User: I want to learn what makes a minibinder better against a SpoVG family protein from Clostridiaceae. The target sequence is: MCFIYAILYKNIKAYIRSGRILEISNIRISKSGSLLKDNPNNRILAYVAVTLDNSIRLDDIRIVNGDNGIFLGFPTRLRKNGSRKNVVYPISREARAAITNAVMSKYRGEDVSVTSLTK
The starting binder, 69 residues long, is: DEDDEDEIRNALNMVEFFMEQGNSLSEAARSVLESGQVEDRGWELAEQFANAGDSPEAVEEFIRLIEAA

Here is the predicted structure of the unmutated complex.
């Protein structure tokens, strides 16, 4: 009993002090119908820009209709050897989910208030 | 190598994302390969799972990797 309670309390305090949930705001979506050059089976549905934690603007995100589901494409650049390098992308499960859920909720357009995308 | 770790995490998270949409592990991994969103070590990882035939062993390994990342 005491160990579980102490662990929960310690984790709650650490979360409050050090960890923050990534805030997604100011989502702009520009509809498109183009194909991905690297994979013509993948259709770009829209271009997206978002603001992270009211502090960082992330632009040139794509909503892609792929063969096995819709996904977000994050910006890449072409290397000199012809391969692609990711320029900016989420590296945690939580960040990817937060961005994806916020963008897709607004993209559907039917339930903006539920998404709490921003005020 | 720190770059390798981030590349692997990116690939794992994308495979997981496609699986959450109802795809099998190999289907998800193939979609990740076709996305143009993975490179180098992430590419190799996705290729491994795309070729693994959805065996229980592959799924178990994937879960282990996701939990470690």
């Amino acid at each position: 009993m005491c160990f579980i309670y102490a662990i929960l309390y310690k984790n709650i305090k650490a979360y409050i002090r050090s960890g923050r949930i990534l805030e997604i705001s100011n989502i702009r979506i520009s509809k498109s119908g183009s194909l991905l050059k690297d994979n013509p089976n993948n259709r770009i549905l829209a271009y997206v820009a978002v603001t992270l934690d009211n502090s960082i603007r992330l632009d040139d995100i794509r909503i892609v209709n792929g063969d096995n589901g819709i996904f977000l494409g994050f910006p890449t650049r072409l290397r000199k050897n012809g391969s692609r390098k990711n320029v900016v992308y989420p590296i945690s499960r939580e960040a990817r989910a937060a961005i994806t859920n916020a963008v897709m909720s607004k993209y559907r357009g039917e339930d903006v208030s539920v998404t709490s995308l921003t005020k | 190598d720190e770059d390798d770790e981030d590349e692997i995490r990116n690939a794992l998270n994308m495979v997981e994302f496609f699986m959450e949409q109802g795809n099998s592990l190999s289907e998800a991994a193939r979609s990740v390969l076709e996305s143009g969103q993975v490179e180098d070590r992430g590419w190799e990882l996705a290729e491994q799972f795309a070729n693994a035939g959805d065996s229980p062993e592959a799924v178990e390994e994937f879960i282990r990797l996701i939990e470690a990342a």
What does the site look like?

Model: The target offers a greasy patch around Phe71, flanked by positive residues: Lys10, Arg79, Arg84, Lys85, Arg93 and Arg96. Exposed backbone at Ile70, Phe74, Asn86 and Ile91 adds places to hydrogen-bond. The binder lays its first helix, its second helix and the loop after it across this site. In the starting design, binder Phe17 and Phe18 pack on target Phe71, while binder Glu16, Glu39 and Asp40 form salt bridges with target Arg93, Lys85 and Arg79. All structures and outcomes here are computed, not measured: plausible predictions from a structural model that no experiment has checked.

User: Take the starting design as the reference. What do Glu16Gln and Gly36Arg do together?

Model: Glu16Gln with Gly36Arg is a poorer predicted binder, so the reference stays. In helix 1, Glu16 packs on target Arg93 and pairs with its charge. Gln is similar in size but neutral, so losing that salt bridge may contribute. Gly36, in the loop after helix 2, only grazes target Thr76. The candidate has no reliable modelled pose, so its new contacts are unknown.

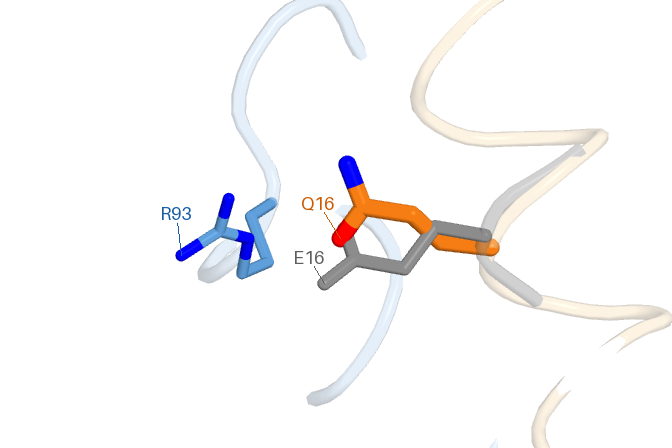
Glu16Gln near target Arg93, with the variant laid onto the earlier design's pose; the old side chain is gray, the new one orange and the target blue. Here and below, any dashes link polar atoms that lie close in one sampled model; some don't hold up in repeat predictions, and the text doesn't count them.

User: And Asn13Asp with Asp40Glu?

Model: Asn13Asp and Asp40Glu are predicted to be damaging as a pair. Helix 1's Asn13 hydrogen-bonds to the backbone of target Ile91, and the loop's Asp40 forms a salt bridge with target Arg79. Both new side chains are acids near positive target residues, so charge alone does not explain the loss. Without a dependable pose, the cause stays open.

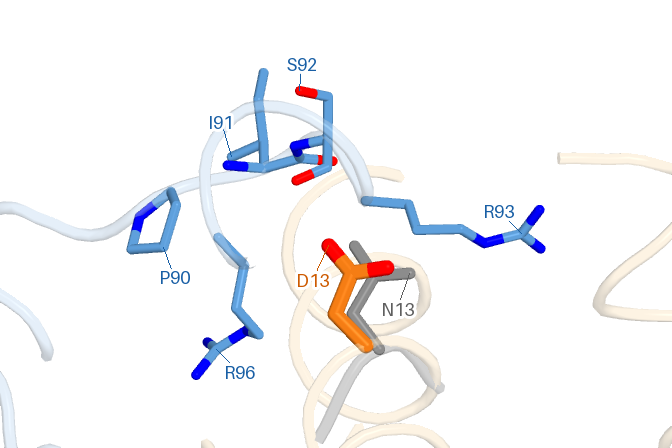
Asn13Asp near target Pro90, Ile91, Ser92, Arg93 and Arg96, with the variant laid onto the earlier design's pose.

User: What about three at once: Arg9Tyr, Gln37His and Glu39Asp?

Model: The candidate with Arg9Tyr, Gln37His and Glu39Asp is a poorer predicted binder. In the reference, helix 1's Arg9 hydrogen-bonds to the backbone of target Ile91. In the loop, Gln37 packs on target Gly73 and Phe74 and hydrogen-bonds to the backbone of Phe74, while Glu39 pairs with target Lys85. Asp39 keeps the negative charge, so the other two changes may matter more, but nothing here separates them.

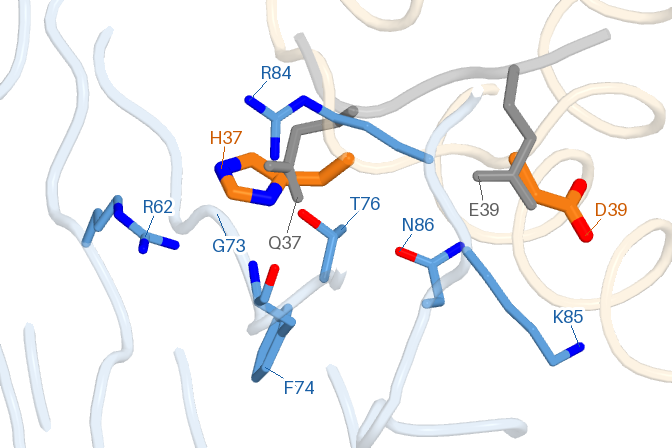
Gln37His and Glu39Asp near target Arg62, Gly73, Phe74, Thr76, Arg84, Lys85 and Asn86.

User: Asp6Met and Gly36Ser?

Model: Asp6Met with Gly36Ser is also a poorer predicted binder, and the starting design remains the reference. Asp6, near the start of helix 1, makes only slight contact with target Tyr89 and Ile91; Gly36 is similarly marginal at target Thr76. Met might be expected to suit those hydrophobic neighbors, yet the prediction does not bear that out, and the contacts do not say why.

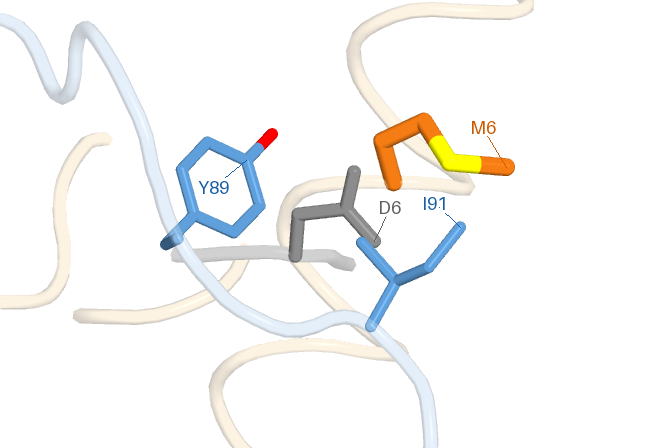
Asp6Met near target Tyr89 and Ile91.

User: Now Glu7Ala, Phe18Met and Ser35Asn together?

Model: Glu7Ala, Phe18Met and Ser35Asn are predicted to be damaging in combination. Phe18 in helix 1 and Ser35 in helix 2 both pack on target Phe71, while Glu7 lies at the fringe near target Lys85. Replacing Phe18 removes an aromatic ring from the greasy patch, which may hurt, though the three effects cannot be told apart.

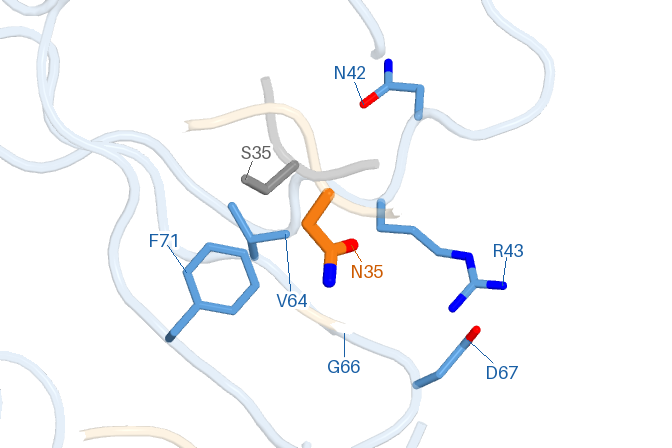
Ser35Asn near target Asn42, Arg43, Val64, Gly66, Asp67 and Phe71.

User: Glu34Leu and Glu39Asp?

Model: Glu34Leu with Glu39Asp is a better predicted binder, and both mutations enter the reference. Glu34, in helix 2, sits near target Asp67, another negative charge; Leu34 removes that likely repulsion, while the binder's backbone still hydrogen-bonds to target Asn42. In the loop, Asp39 keeps the salt bridge with target Lys85 and adds packing on target Asn86 and a hydrogen bond to its backbone. Nearby, binder Asp40 now also pairs with Lys85. Either change, or both, could be responsible.

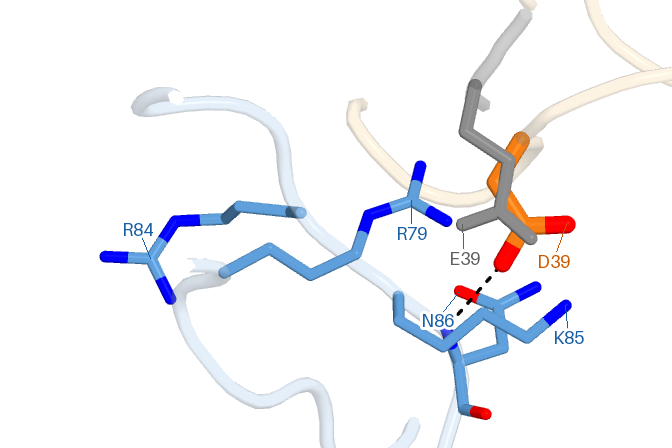
Glu39Asp near target Arg79, Arg84, Lys85 and Asn86.

User: On that new reference, what happens with Asp6Tyr and Gln37Ile?

Model: Asp6Tyr with Gln37Ile is a much poorer predicted binder, so neither is kept. Asp6 packs on target Ile91. Gln37's side chain hydrogen-bonds to the backbone of target Phe74, something Ile's hydrocarbon side chain cannot do; that loss is a plausible part of the damage. No trustworthy pose shows what Tyr6 does.

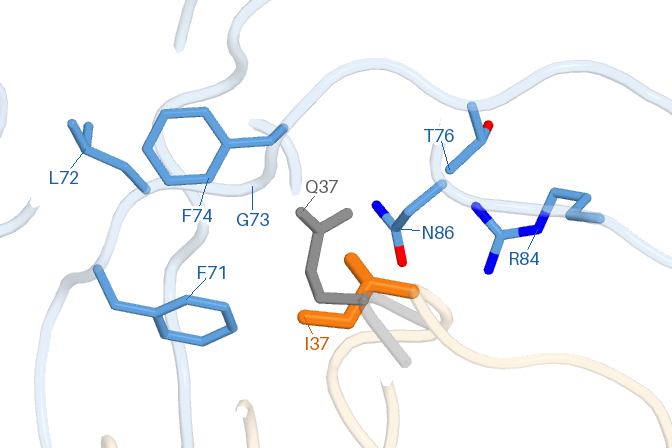
Gln37Ile near target Phe71, Leu72, Gly73, Phe74, Thr76, Arg84 and Asn86.

User: Asp6Gly and Ile66Thr?

Model: Asp6Gly and Ile66Thr are predicted to be damaging together. Gly6 has no side chain to replace Asp6's packing on target Ile91. Ile66, in the binder's fourth helix, lies at the edge of target Arg93, and Thr is smaller and more polar. Reduced packing at either place may contribute, but the model gives no firm picture of the variant.

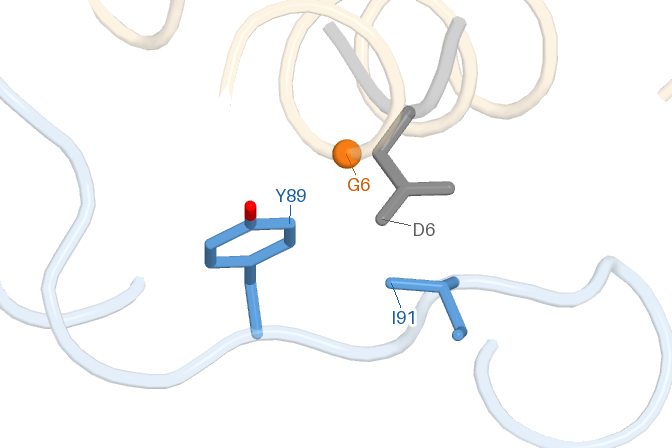
Asp6Gly near target Tyr89 and Ile91.

User: Phe18Leu with Leu34Thr?

Model: Phe18Leu and Leu34Thr make a much poorer predicted binder. Phe18 packs on target Phe71, and Leu18, though still hydrophobic, lacks the aromatic ring. At position 34 the known contact is a backbone hydrogen bond to target Asn42. The loss of aromatic surface at 18 is a reasonable suspect, with Thr34 not excluded.

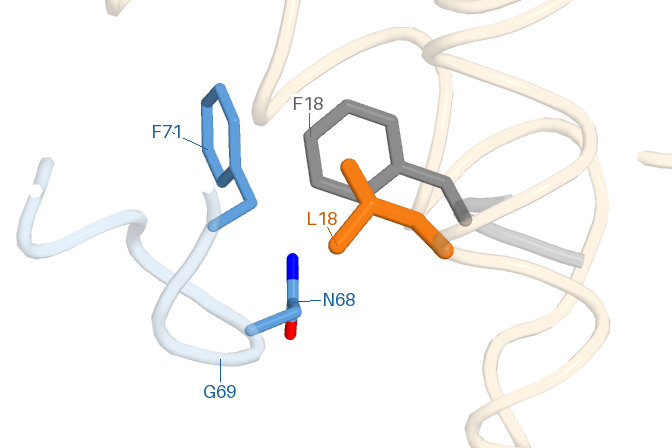
Phe18Leu near target Asn68, Gly69 and Phe71.

User: Ser35Gln and Glu67Asp?

Model: Ser35Gln with Glu67Asp is a poorer predicted binder, and the reference is unchanged. Ser35 is a small residue packed on target Phe71, so a longer Gln may fit less well there. Glu67, in helix 4, touches target Lys10 through a backbone hydrogen bond, and Asp keeps its charge. The separate contributions remain unknown.

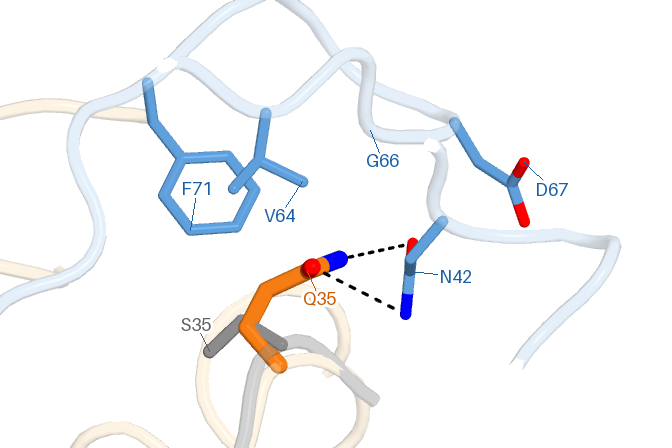
Ser35Gln near target Asn42, Val64, Gly66, Asp67 and Phe71.

User: Three in helix 1: Asp3Glu, Met14Leu and Phe17His?

Model: Asp3Glu, Met14Leu and Phe17His give a better predicted binder, and all three are carried forward. Position 3 has no lasting target contact before or after. Leu14 packs on target Arg96 just as Met14 did. Phe17's packing on target Phe71 gives way to a hydrogen bond from His17 to the backbone of target Ile70, a polar contact Phe's side chain cannot make. Binder Asn23 and Gln37 gain contacts, while Ser31 and Asp40 lose some, so the source of the gain is uncertain.

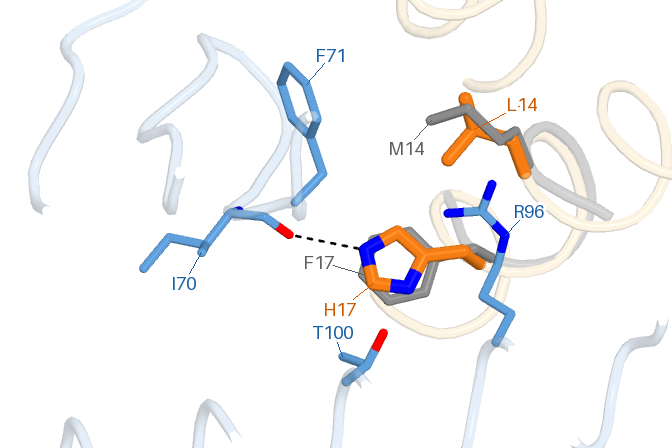
Phe17His and Met14Leu near target Ile70, Phe71, Arg96 and Thr100.

User: Leu14Ala and Asp39Gly?

Model: Leu14Ala with Asp39Gly is a much poorer predicted binder. Ala14 offers less surface to pack on target Arg96, and Gly39 has no side chain to form Asp39's salt bridge with target Lys85 or its hydrogen bond to the backbone of Asn86. Both losses could matter; the pair cannot divide the blame.

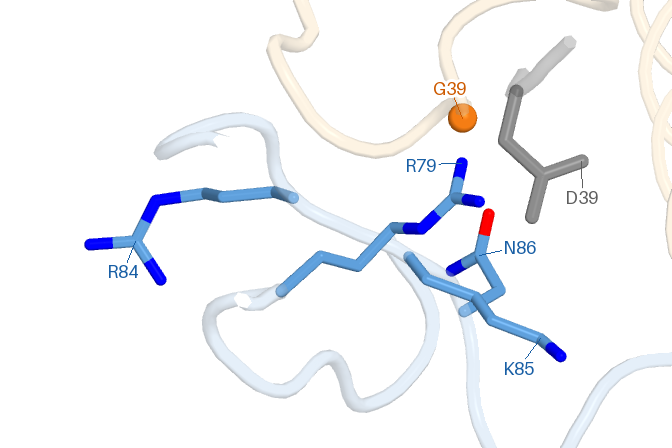
Asp39Gly near target Arg79, Arg84, Lys85 and Asn86.

User: Glu7Gln and Asn13Ser, again on the reference?

Model: Glu7Gln with Asn13Ser is a much better predicted binder, and both join the reference. Glu7's salt bridge with target Lys85 is replaced by Gln7 packing on and hydrogen-bonding to target Tyr89. Asn13's hydrogen bond to the backbone of target Ile91 is replaced by one from Ser13 to target Arg96, with packing on Arg93 and Arg96. Asp39 loses its salt bridge with Lys85, so the gain is not simply a matter of more charge pairing. Small polar Ser13 may suit the space between the arginines, but Gln7 shares any credit.

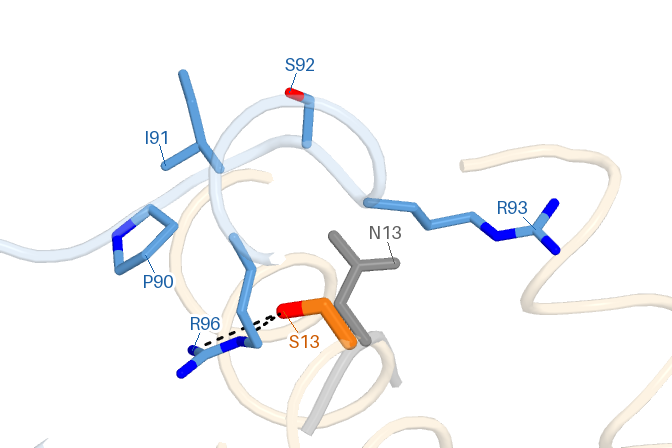
Asn13Ser near target Pro90, Ile91, Ser92, Arg93 and Arg96.

User: Glu16Ala and Ile66Tyr?

Model: Glu16Ala and Ile66Tyr are predicted to be damaging as a pair. Ala16 loses the salt bridge with target Arg93 and makes no lasting contact. Tyr66 still packs on Arg93, and its backbone gains a hydrogen bond there, while Ser13 no longer packs on target Arg96. The lost charge pairing is the clearest likely cost.

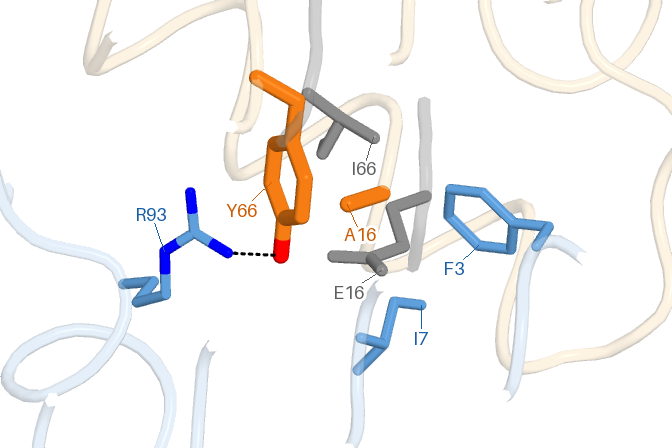
Ile66Tyr and Glu16Ala near target Phe3, Ile7 and Arg93.

User: Ser31Ala and Ala69Met?

Model: Ser31Ala with Ala69Met is a better predicted binder, and both mutations are kept. In helix 2, Ala31 swaps Ser31's hydrogen bond to target Asn68 for packing on it, while binder Asn23 now hydrogen-bonds to the Asn68 side chain. At the binder's C-terminal end, Ala69 had no lasting contact, but Met69 packs on target Ser92 and Arg93. Met's larger surface probably helps, though its share is not isolated.

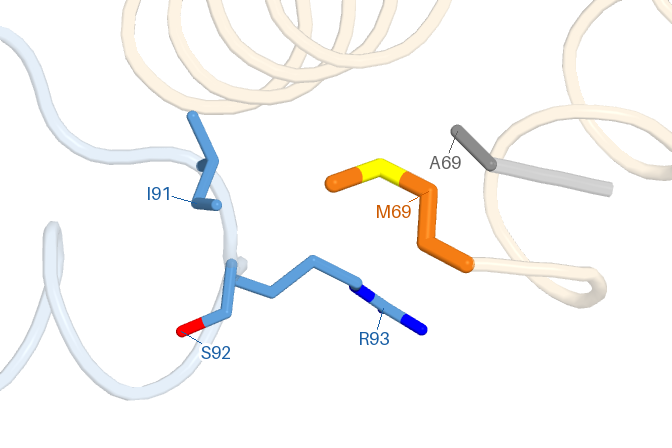
Ala69Met near target Ile91, Ser92 and Arg93.

User: Phe18Met and Val38Leu?

Model: Phe18Met with Val38Leu is a much poorer predicted binder, and the reference holds. Phe18 now packs on target Asn68 as well as Phe71; Met is hydrophobic but not aromatic, which may weaken this contact. Val38, in the loop, has only a glancing contact with target Asn86, so its role is unclear.

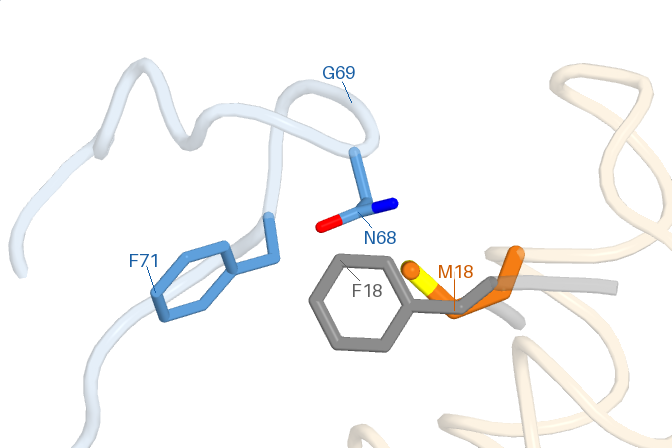
Phe18Met near target Asn68, Gly69 and Phe71, with the variant laid onto the earlier design's pose.

User: Gln37Glu and Asp39Phe?

Model: Gln37Glu with Asp39Phe is predicted to be tolerated: the candidate is about level with the reference, so neither mutation is adopted. Glu37 keeps Gln37's contacts and adds a salt bridge with target Arg62. Phe39 gives up Asp39's salt bridge with target Lys85 but packs on target Thr76, Arg84, Lys85 and Asn86. New contacts may offset lost ones.

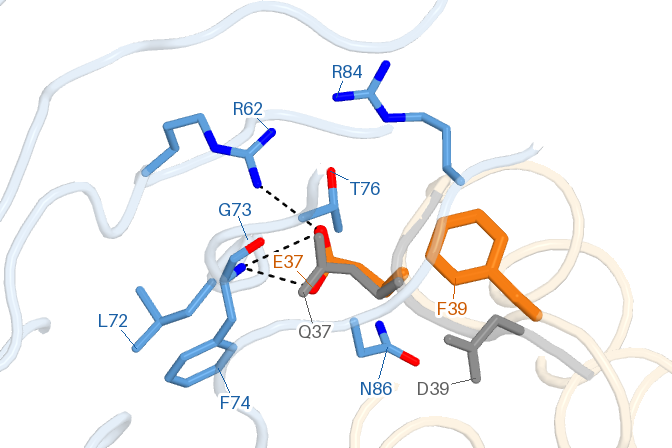
Gln37Glu and Asp39Phe near target Arg62, Leu72, Gly73, Phe74, Thr76, Arg84 and Asn86.

User: Which design stands as the best, and what does it carry?

Model: The best is the reference that gained Ser31Ala and Ala69Met. It also carries Asp3Glu, Glu7Gln, Asn13Ser, Met14Leu, Phe17His, Glu34Leu and Glu39Asp, and is a much better predicted binder than the start. Its sequence is: DEEDEDQIRNALSLVEHFMEQGNSLSEAARAVLLSGQVDDRGWELAEQFANAGDSPEAVEEFIRLIEAM

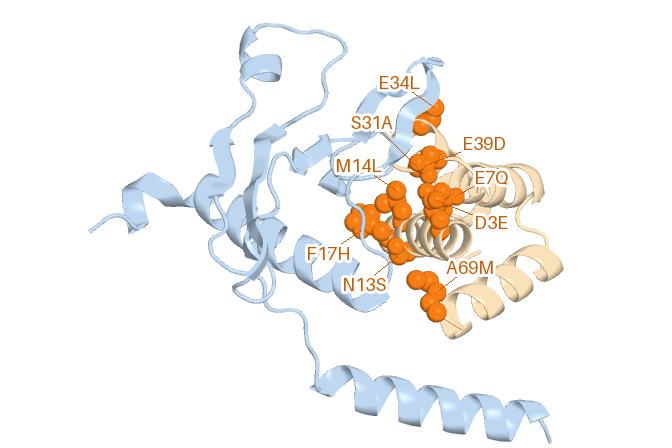
The whole final complex, with the target pale blue, the binder pale orange and the side chains that differ from the start shown as orange spheres.

User: So what does this target want from a binder?

Model: The predictions favor an aromatic anchor, well-placed acids and side chains that can reach the target's backbone. At binder position 18, they favor Phe against target Phe71; every candidate with Met or Leu there fares worse, though always alongside other changes. At 16, Glu suits target Arg93, and both neutral replacements, Gln and Ala, appear in poorer candidates.

Around the arginines, Ser13 and Leu14 belong to improved designs, whereas Asp13 and Ala14 appear in poorer ones. At 17, His can reach the backbone of target Ile70. At 37, a polar side chain that hydrogen-bonds to the backbone of target Phe74 is favored: Gln works and Glu is tolerated, but His and Ile come with losses. Position 39 is more flexible: Asp is favored and Phe tolerated in its pairing, while Gly is best avoided.

Small Ser35 is favored over Asn or Gln beside Phe71, and Asp6 over Met, Tyr or Gly, though the reason at 6 is unclear. Leu34 avoids placing an acid near target Asp67, and Met69 adds packing at Ser92 and Arg93. Since every candidate combines mutations, these are leanings about single positions, not proven rules.